Designing a nanobody against a DUF1330 domain-containing protein

The starting design is a 125-residue nanobody (VHH) that lies across a helix and a neighbouring strand of its target, a DUF1330 domain-containing protein from Enterobacteriaceae. All structures and binding effects here, however reasonable they look, are computed and not measured.

Target: MLHDKSAYLVGNFTITNPLLMKEYLAQAGPLVQTFGGKMVLSTDALKPLEGSAQAVFIIIQFPDMEKASSFYQSEEYAPVKQLRIEATTGGFLALTDDQSAHN

Starting nanobody: DVQLVESGGGSVQAGGSLRLSCAASGKTLSRISVGWFRQAPGKEREGVAAGRWSLGLEYYADSVKGRFTVSLDNAENTVYLQMNSLKPEDTALYYCAADKHGSLFFGVEGEYDYWGQGTQVTVSS

This is the structural model for those sequences.
Amino acid sequence: MLHDKSAYLVGNFTITNPLLMKEYLAQAGPLVQTFGGKMVLSTDALKPLEGSAQAVFIIIQFPDMEKASSFYQSEEYAPVKQLRIEATTGGFLALTDDQSAHN
Amino acid sequence: DVQLVESGGGSVQAGGSLRLSCAASGKTLSRISVGWFRQAPGKEREGVAAGRWSLGLEYYADSVKGRFTVSLDNAENTVYLQMNSLKPEDTALYYCAADKHGSLFFGVEGEYDYWGQGTQVTVSS
Repeated sequence: MLHDKSAYLVGNFTITNPLLMKEYLAQAGPLVQTFGGKMVLSTDALKPLEGSAQAVFIIIQFPDMEKASSFYQSEEYAPVKQLRIEATTGGFLALTDDQSAHN
Repeated sequence: DVQLVESGGGSVQAGGSLRLSCAASGKTLSRISVGWFRQAPGKEREGVAAGRWSLGLEYYADSVKGRFTVSLDNAENTVYLQMNSLKPEDTALYYCAADKHGSLFFGVEGEYDYWGQGTQVTVSS
């Protein structure tokens, strides 16, 4: 049975305010779950081979791009997002899908 | 895979203390997320405390902040939950749980793939 095309929120960052980061995570986790997301990879030892990157790298899997986009754009996430922005520096946050899932 | 065994449950009077242990085999705990959850009769299972020690991150539910402390003993590959100032409301079956991917969403039950069998904590008035 073919699966829907999963979506991934990919993050790379350095934590600069651990207390604020803890508050962010406590609020973001339930919201991610509400949109069907699950953190499927987290490392604090990313080793850049080319280019630059931060040591913390995460991947959150969502059922599809609609769920992932709706999570990020939701009114509930907006104030929570500000906690993460203030708690971290560097890197990126991005969305992508699984190019191979339906193709 | 990770195998988890809880111990240290029991009965105690209100105001007392207990220390729960979660011994793990198969994986070093400092680089994954390990948490404690509890379920009282007739209630949904809820997150209590958790950590990802390689990042220095810990989580506590509001109801236990200041009373419970989660910690890791790397040498014994064991996570502890120190429970002080226990209340009758803390009565529950306590589970140790782990997510081998190191999820940072500590209080979210769905992020955990491995679960112990639970240890009972009963707090008398």

Numbering is sequential along each chain, not by an antibody scheme. CDR3 makes most of the contacts: nanobody L104, F105 and V108 rest against the target helix around L25 to Q33, while H101, G102, E111 and D113 follow the target strand from K38 to S42. CDR1 and CDR2 reach target K22, S42 and D44. Every substitution is in the nanobody, and each mutant is compared with the parent sequence, the best design so far.

Mutant 1. G56->W, S103->L and D113->W replace a glycine grazing target K22, a serine against target M39 and an aspartate paired with target K38. The predicted effect is strongly negative. No reliable binding arrangement emerges. Added bulk and the lost salt bridge are both possible causes.

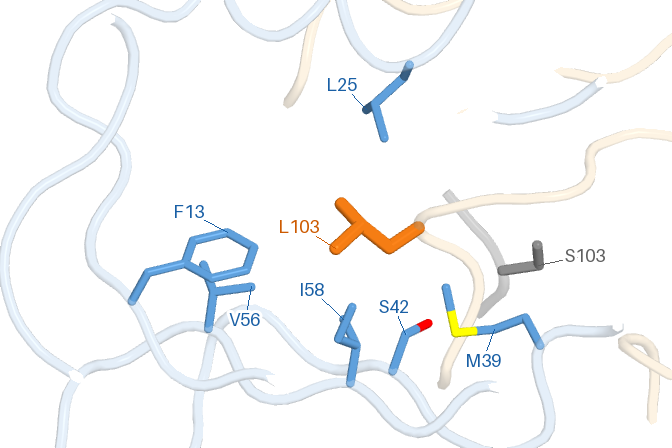
S103->L near target L25, M39 and S42, with the old side chain gray, the new one orange and target residues blue. Throughout, dashed lines are the polar contacts of just the one model drawn; the text goes by what most predictions agree on, which may be fewer bonds.

Mutant 2. R31->E reverses the charge that pairs with target D44, and L104->R replaces a leucine lying on target L25 and M39. This mutant is predicted to bind far worse and has no dependable pose. An acid facing an acid and a charge on a hydrophobic patch could each be responsible.

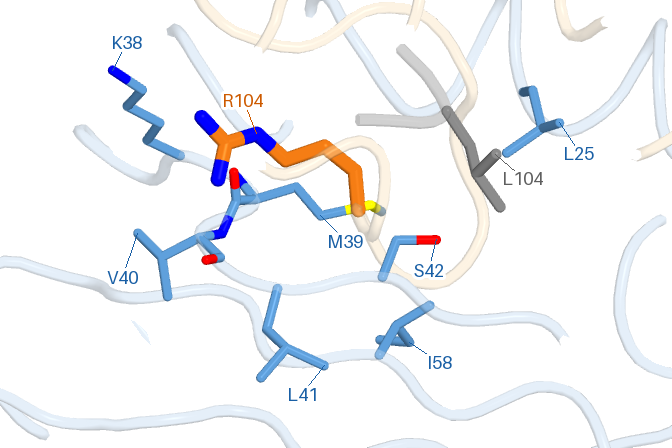
L104->R, laid onto the parent's pose, near target L25, M39 and S42.

Mutant 3. L55->F enlarges a residue touching target D44, and E111->Q neutralizes one that leans on target K38 and hydrogen-bonds to the M39 backbone. The predicted effect is large and positive, and this becomes the parent sequence. F55 spreads over target S42, T43 and D44. Q111 keeps the old contacts and adds hydrogen bonds to target Q33 and the G37 backbone. Nanobody R52 and L104 gain contacts with target S42, while S54 and S103 loosen their hold. The broader ring and the amide, which can donate as well as accept hydrogen bonds, may both contribute.

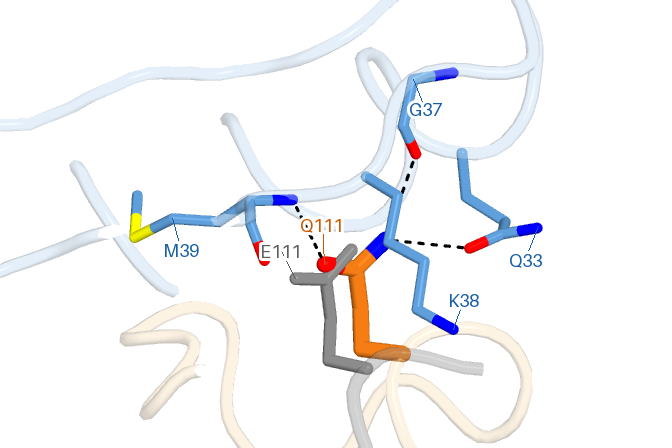
E111->Q beside target Q33, G37, K38 and M39.

Mutant 4. S54->G alters a residue barely reaching target D44, L104->N one resting on target L25, M39 and S42, and D113->G the partner of target K38. Together they are predicted to be very harmful. The model finds no convincing placement, perhaps because a hydrophobic anchor and a salt bridge go at once.

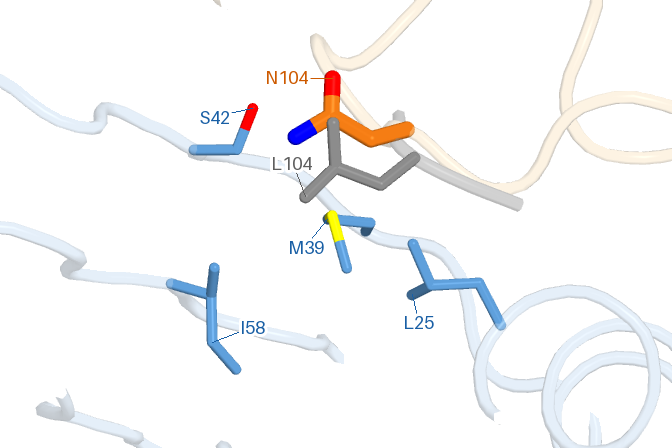
L104->N, laid onto the parent's pose, near target L25, M39, S42 and I58.

Mutant 5. G110->N adds a side chain where glycine only brushes target Q33 and K38. The mutant is predicted to bind worse. N110 bonds to target Q33 and the G37 backbone, but nanobody Q111 loses its bond to Q33. The new residue may simply compete with a better-placed neighbour.

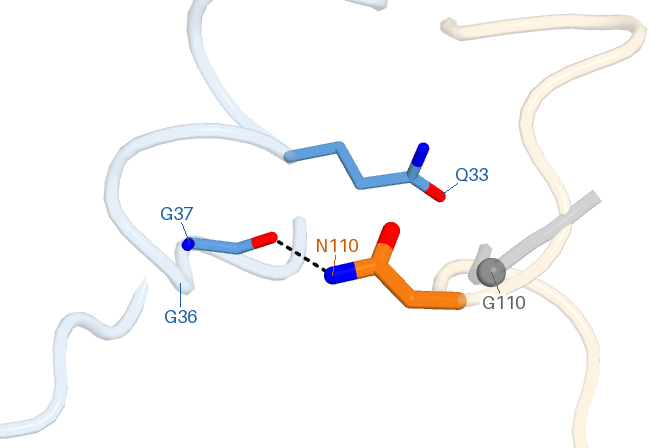
G110->N beside target Q33, G36 and G37.

Mutant 6. F55->H, L57->W and L104->M change residues that lie, respectively, on target S42 to D44, on K22, and on L25, M39 and S42. The predicted effect is strongly negative. H55 hydrogen-bonds to target D44 but leaves S42 and T43, W57 reaches target I15 and L25, and M104 retains only L25. Despite some gains elsewhere, nanobody R52 and Q111 lose hydrogen bonds, suggesting a poorer fit along the strand.

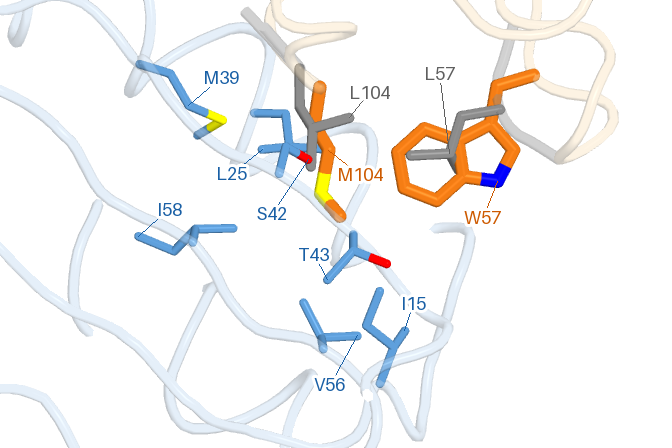
L104->M and L57->W near target I15, L25, M39 and S42.

Mutant 7. R52->S, F55->N and Q111->W replace the arginine bonded to target S42, the ring on target S42 to D44, and the amide bonded to target Q33, G37 and M39. Predicted binding is far worse. No pose can be trusted, plausibly because both ends of the strand lose their partners.

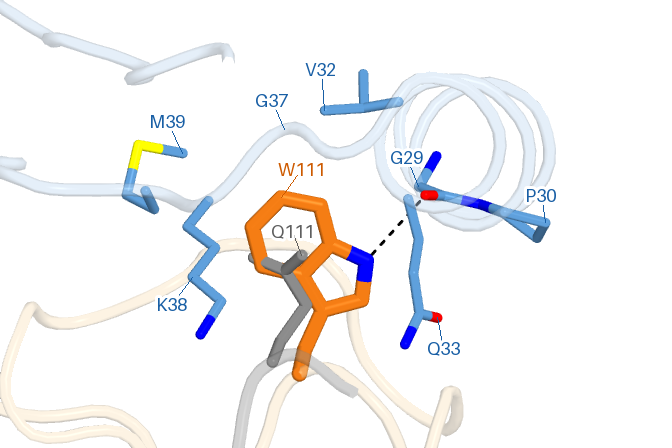
Q111->W near target Q33, G37, K38 and M39.

Mutant 8. G102->T replaces a glycine whose backbone hydrogen-bonds to target S42. This single substitution is predicted to be very harmful. T102 keeps that bond and adds others to S42, so the contacts do not explain the result. The loop may need a backbone shape that glycine adopts more easily.

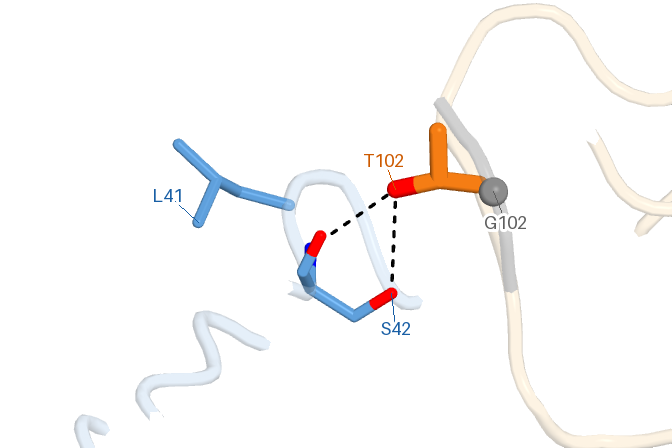
G102->T beside target L41 and S42.

Mutant 9. S103->T adds a methyl group to a residue in marginal contact with target M39. The predicted effect is positive, and T103 enters the parent sequence. The contact remains marginal and offers no explanation, though a branched side chain might steady the loop.

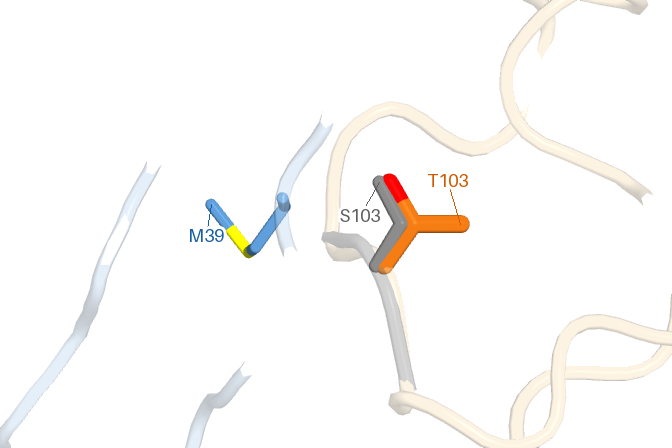
S103->T beside target M39.

Mutant 10. K100->R exchanges basic residues at a position with no lasting target contact. It is predicted to be harmless but no help, and is not kept. R100 also stays clear of the target.

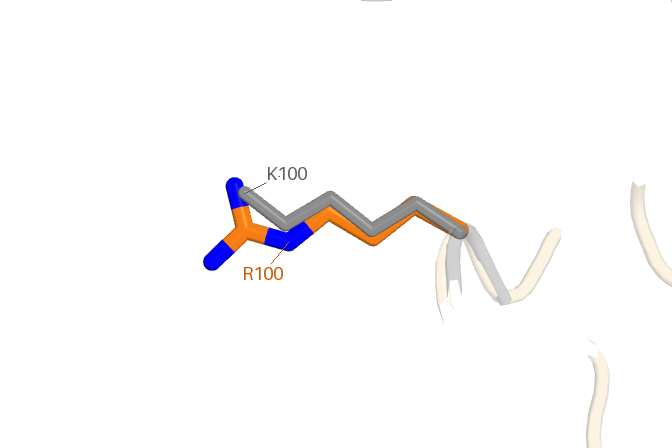
K100->R, with no target residue close enough to draw.

Mutant 11. V108->L lengthens a side chain on target G29, P30 and Q33, while E109->P changes one that does not engage the target. The pair is predicted to bind worse. L108 touches the same residues and P109 none, leaving the cause unclear.

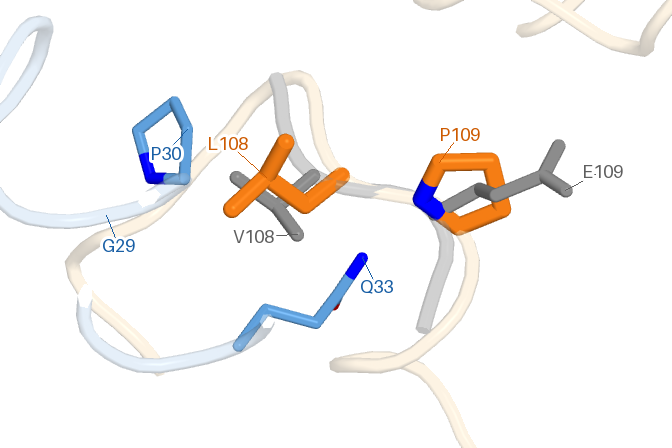
V108->L and E109->P near target G29, P30 and Q33.

Mutant 12. E109->P is now made alone, at that same non-contacting position. Predicted binding is essentially unchanged, and the parent sequence stays. P109 again makes no contact. This points to V108->L as the liability in mutant 11, perhaps because valine better fits the close approach to the helix.

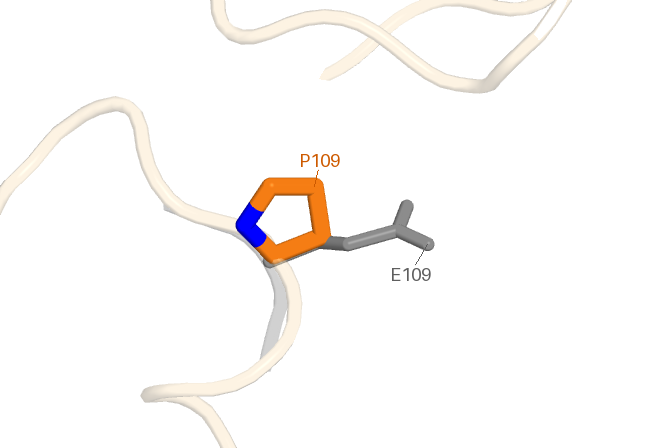
E109->P, with no target residue close enough to draw.

Mutant 13. S30->R, at a CDR1 position without steady target contact, joins V108->L on the target helix and the non-contacting E109->P. The combination is predicted to be harmful. R30 and P109 find no partner, and L108 reaches nothing new. Leucine at 108 is again the likely cause.

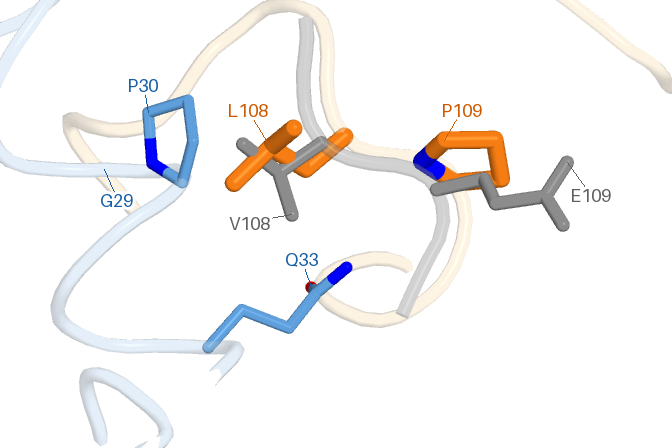
V108->L and E109->P beside target G29, P30 and Q33.

Mutant 14. S30->R, F106->L and E109->P all alter residues with no persistent target contact. This mutant is predicted to bind better and becomes the parent sequence. The new residues do not engage the target either, but nanobody F55 gains target I15 while leaving S42, and L57 gains target L25. An indirect adjustment of the loops seems likely. F106->L is a candidate cause, although it is never tested alone.

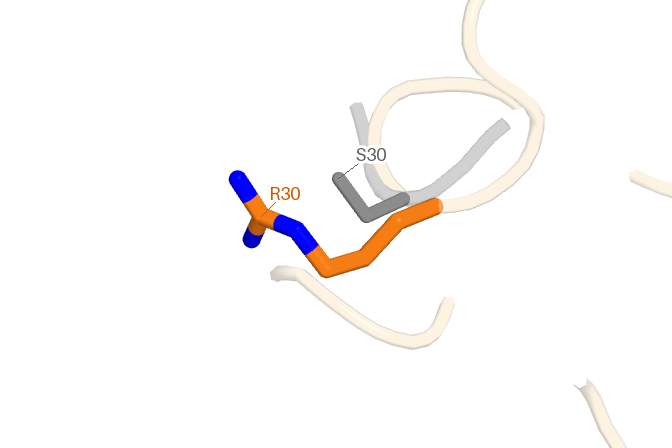
S30->R, with no target residue close enough to draw.

Mutant 15. L104->I reshapes the residue on target L25, M39 and S42, and F105->W enlarges the ring set among target L25, A28, G29, V32, M39 and I60. The predicted effect is large and negative. I104 loses S42 and W105 loses M39. Nanobody F55 also leaves target I15, and D99 and Q111 lose bonds to target K38. This hydrophobic site appears sensitive to shape.

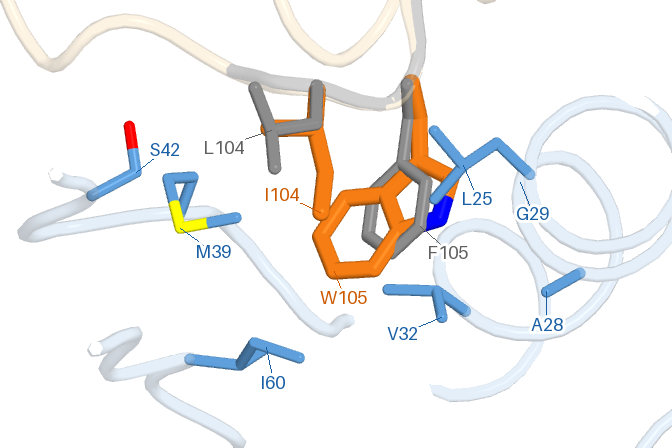
F105->W and L104->I among target L25, V32, M39, S42 and I60.

Mutant 16. F55->L removes the ring now covering target I15, T43, D44 and V56, while L104->I changes the leucine on target L25, M39 and S42. Binding is predicted to be much worse. L55 retains only D44, and I104 again misses S42. Nanobody T103 gains target M39, which apparently cannot offset the lost packing.

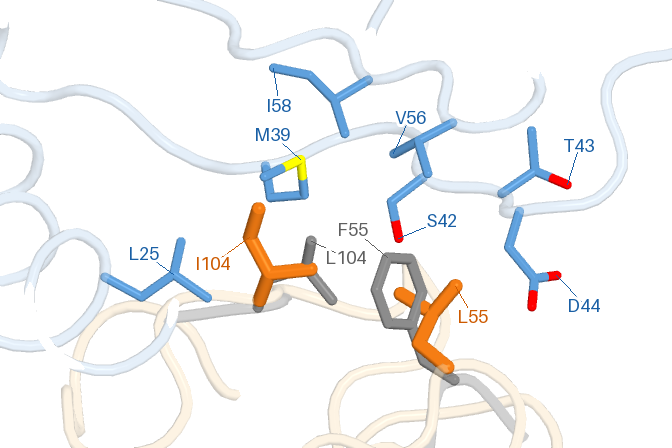
L104->I and F55->L near target L25, M39, S42, T43 and D44.

Mutant 17. L104->I and F105->L alter the hydrophobic pair against target L25 and M39, and D113->E lengthens the acid paired with target K38. The set is predicted to be very harmful. I104 loses target S42, L105 keeps only G29, V32 and M39, and neither E113 nor nanobody D99 pairs with K38. CDR2 packing also thins. An underfilled site and lost charge pairing may both matter.

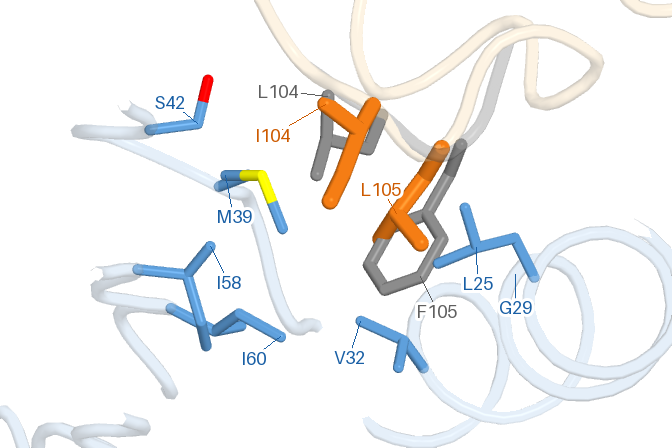
F105->L and L104->I among target L25, G29, V32, M39 and I60.

Mutant 18. F55->Q replaces the ring on target I15, T43, D44 and V56, E58->D shortens an acid grazing target K22, and H101->M changes a residue on target V40. The predicted effect is negative. D58 forms a salt bridge with K22 and M101 keeps V40, but Q55 touches only D44. The lost aromatic packing may outweigh the new ion pair.

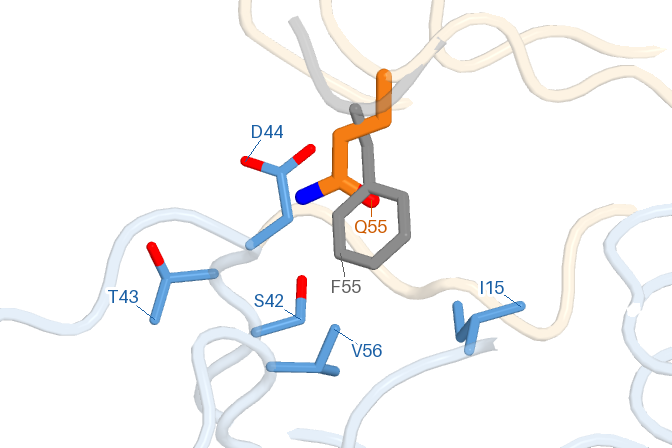
F55->Q near target I15, T43, D44 and V56.

The best design is mutant 14, which carries S30->R, L55->F, S103->T, F106->L, E109->P and E111->Q. It has a confidently modelled interface and is predicted to bind far better than the starting design.

Final nanobody: DVQLVESGGGSVQAGGSLRLSCAASGKTLRRISVGWFRQAPGKEREGVAAGRWSFGLEYYADSVKGRFTVSLDNAENTVYLQMNSLKPEDTALYYCAADKHGTLFLGVPGQYDYWGQGTQVTVSS

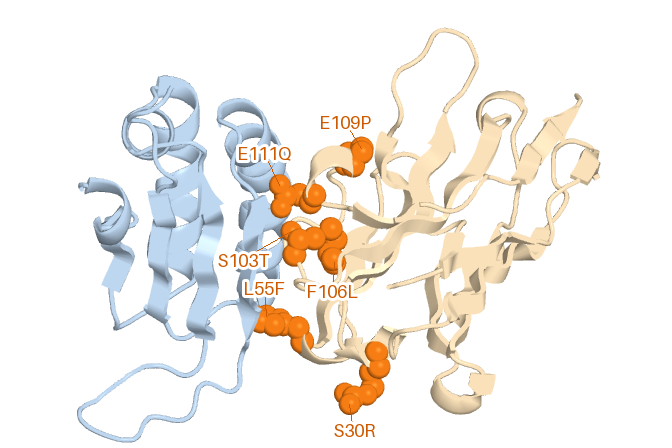
The final complex, with the target pale blue, the nanobody pale orange and side chains that differ from the start as orange spheres.

Against this target, the predictions favor well-fitted hydrophobic side chains between helix and strand: leucine at nanobody position 104 on target L25, M39 and S42, phenylalanine at 105 reaching V32 and I60, and a compact valine at 108 over G29 and P30. A phenylalanine at 55 covers a second patch around target I15, T43 and V56. Along the strand they favor polar partners, with nanobody R52 and the G102 backbone bonding to target S42, Q111 to target Q33 and the G37 to M39 backbone, and D99 and D113 pairing with target K38. Threonine is preferred to serine at 103.

The predictions argue against replacing the glycines at 102 and 110 with larger residues and against lengthening 108. They also discourage giving up F55, L104, F105 or D113, although those replacements come only in combinations. Extra hydrogen bonds do not by themselves improve predicted binding when the shape of the loop or its existing partners may be disturbed.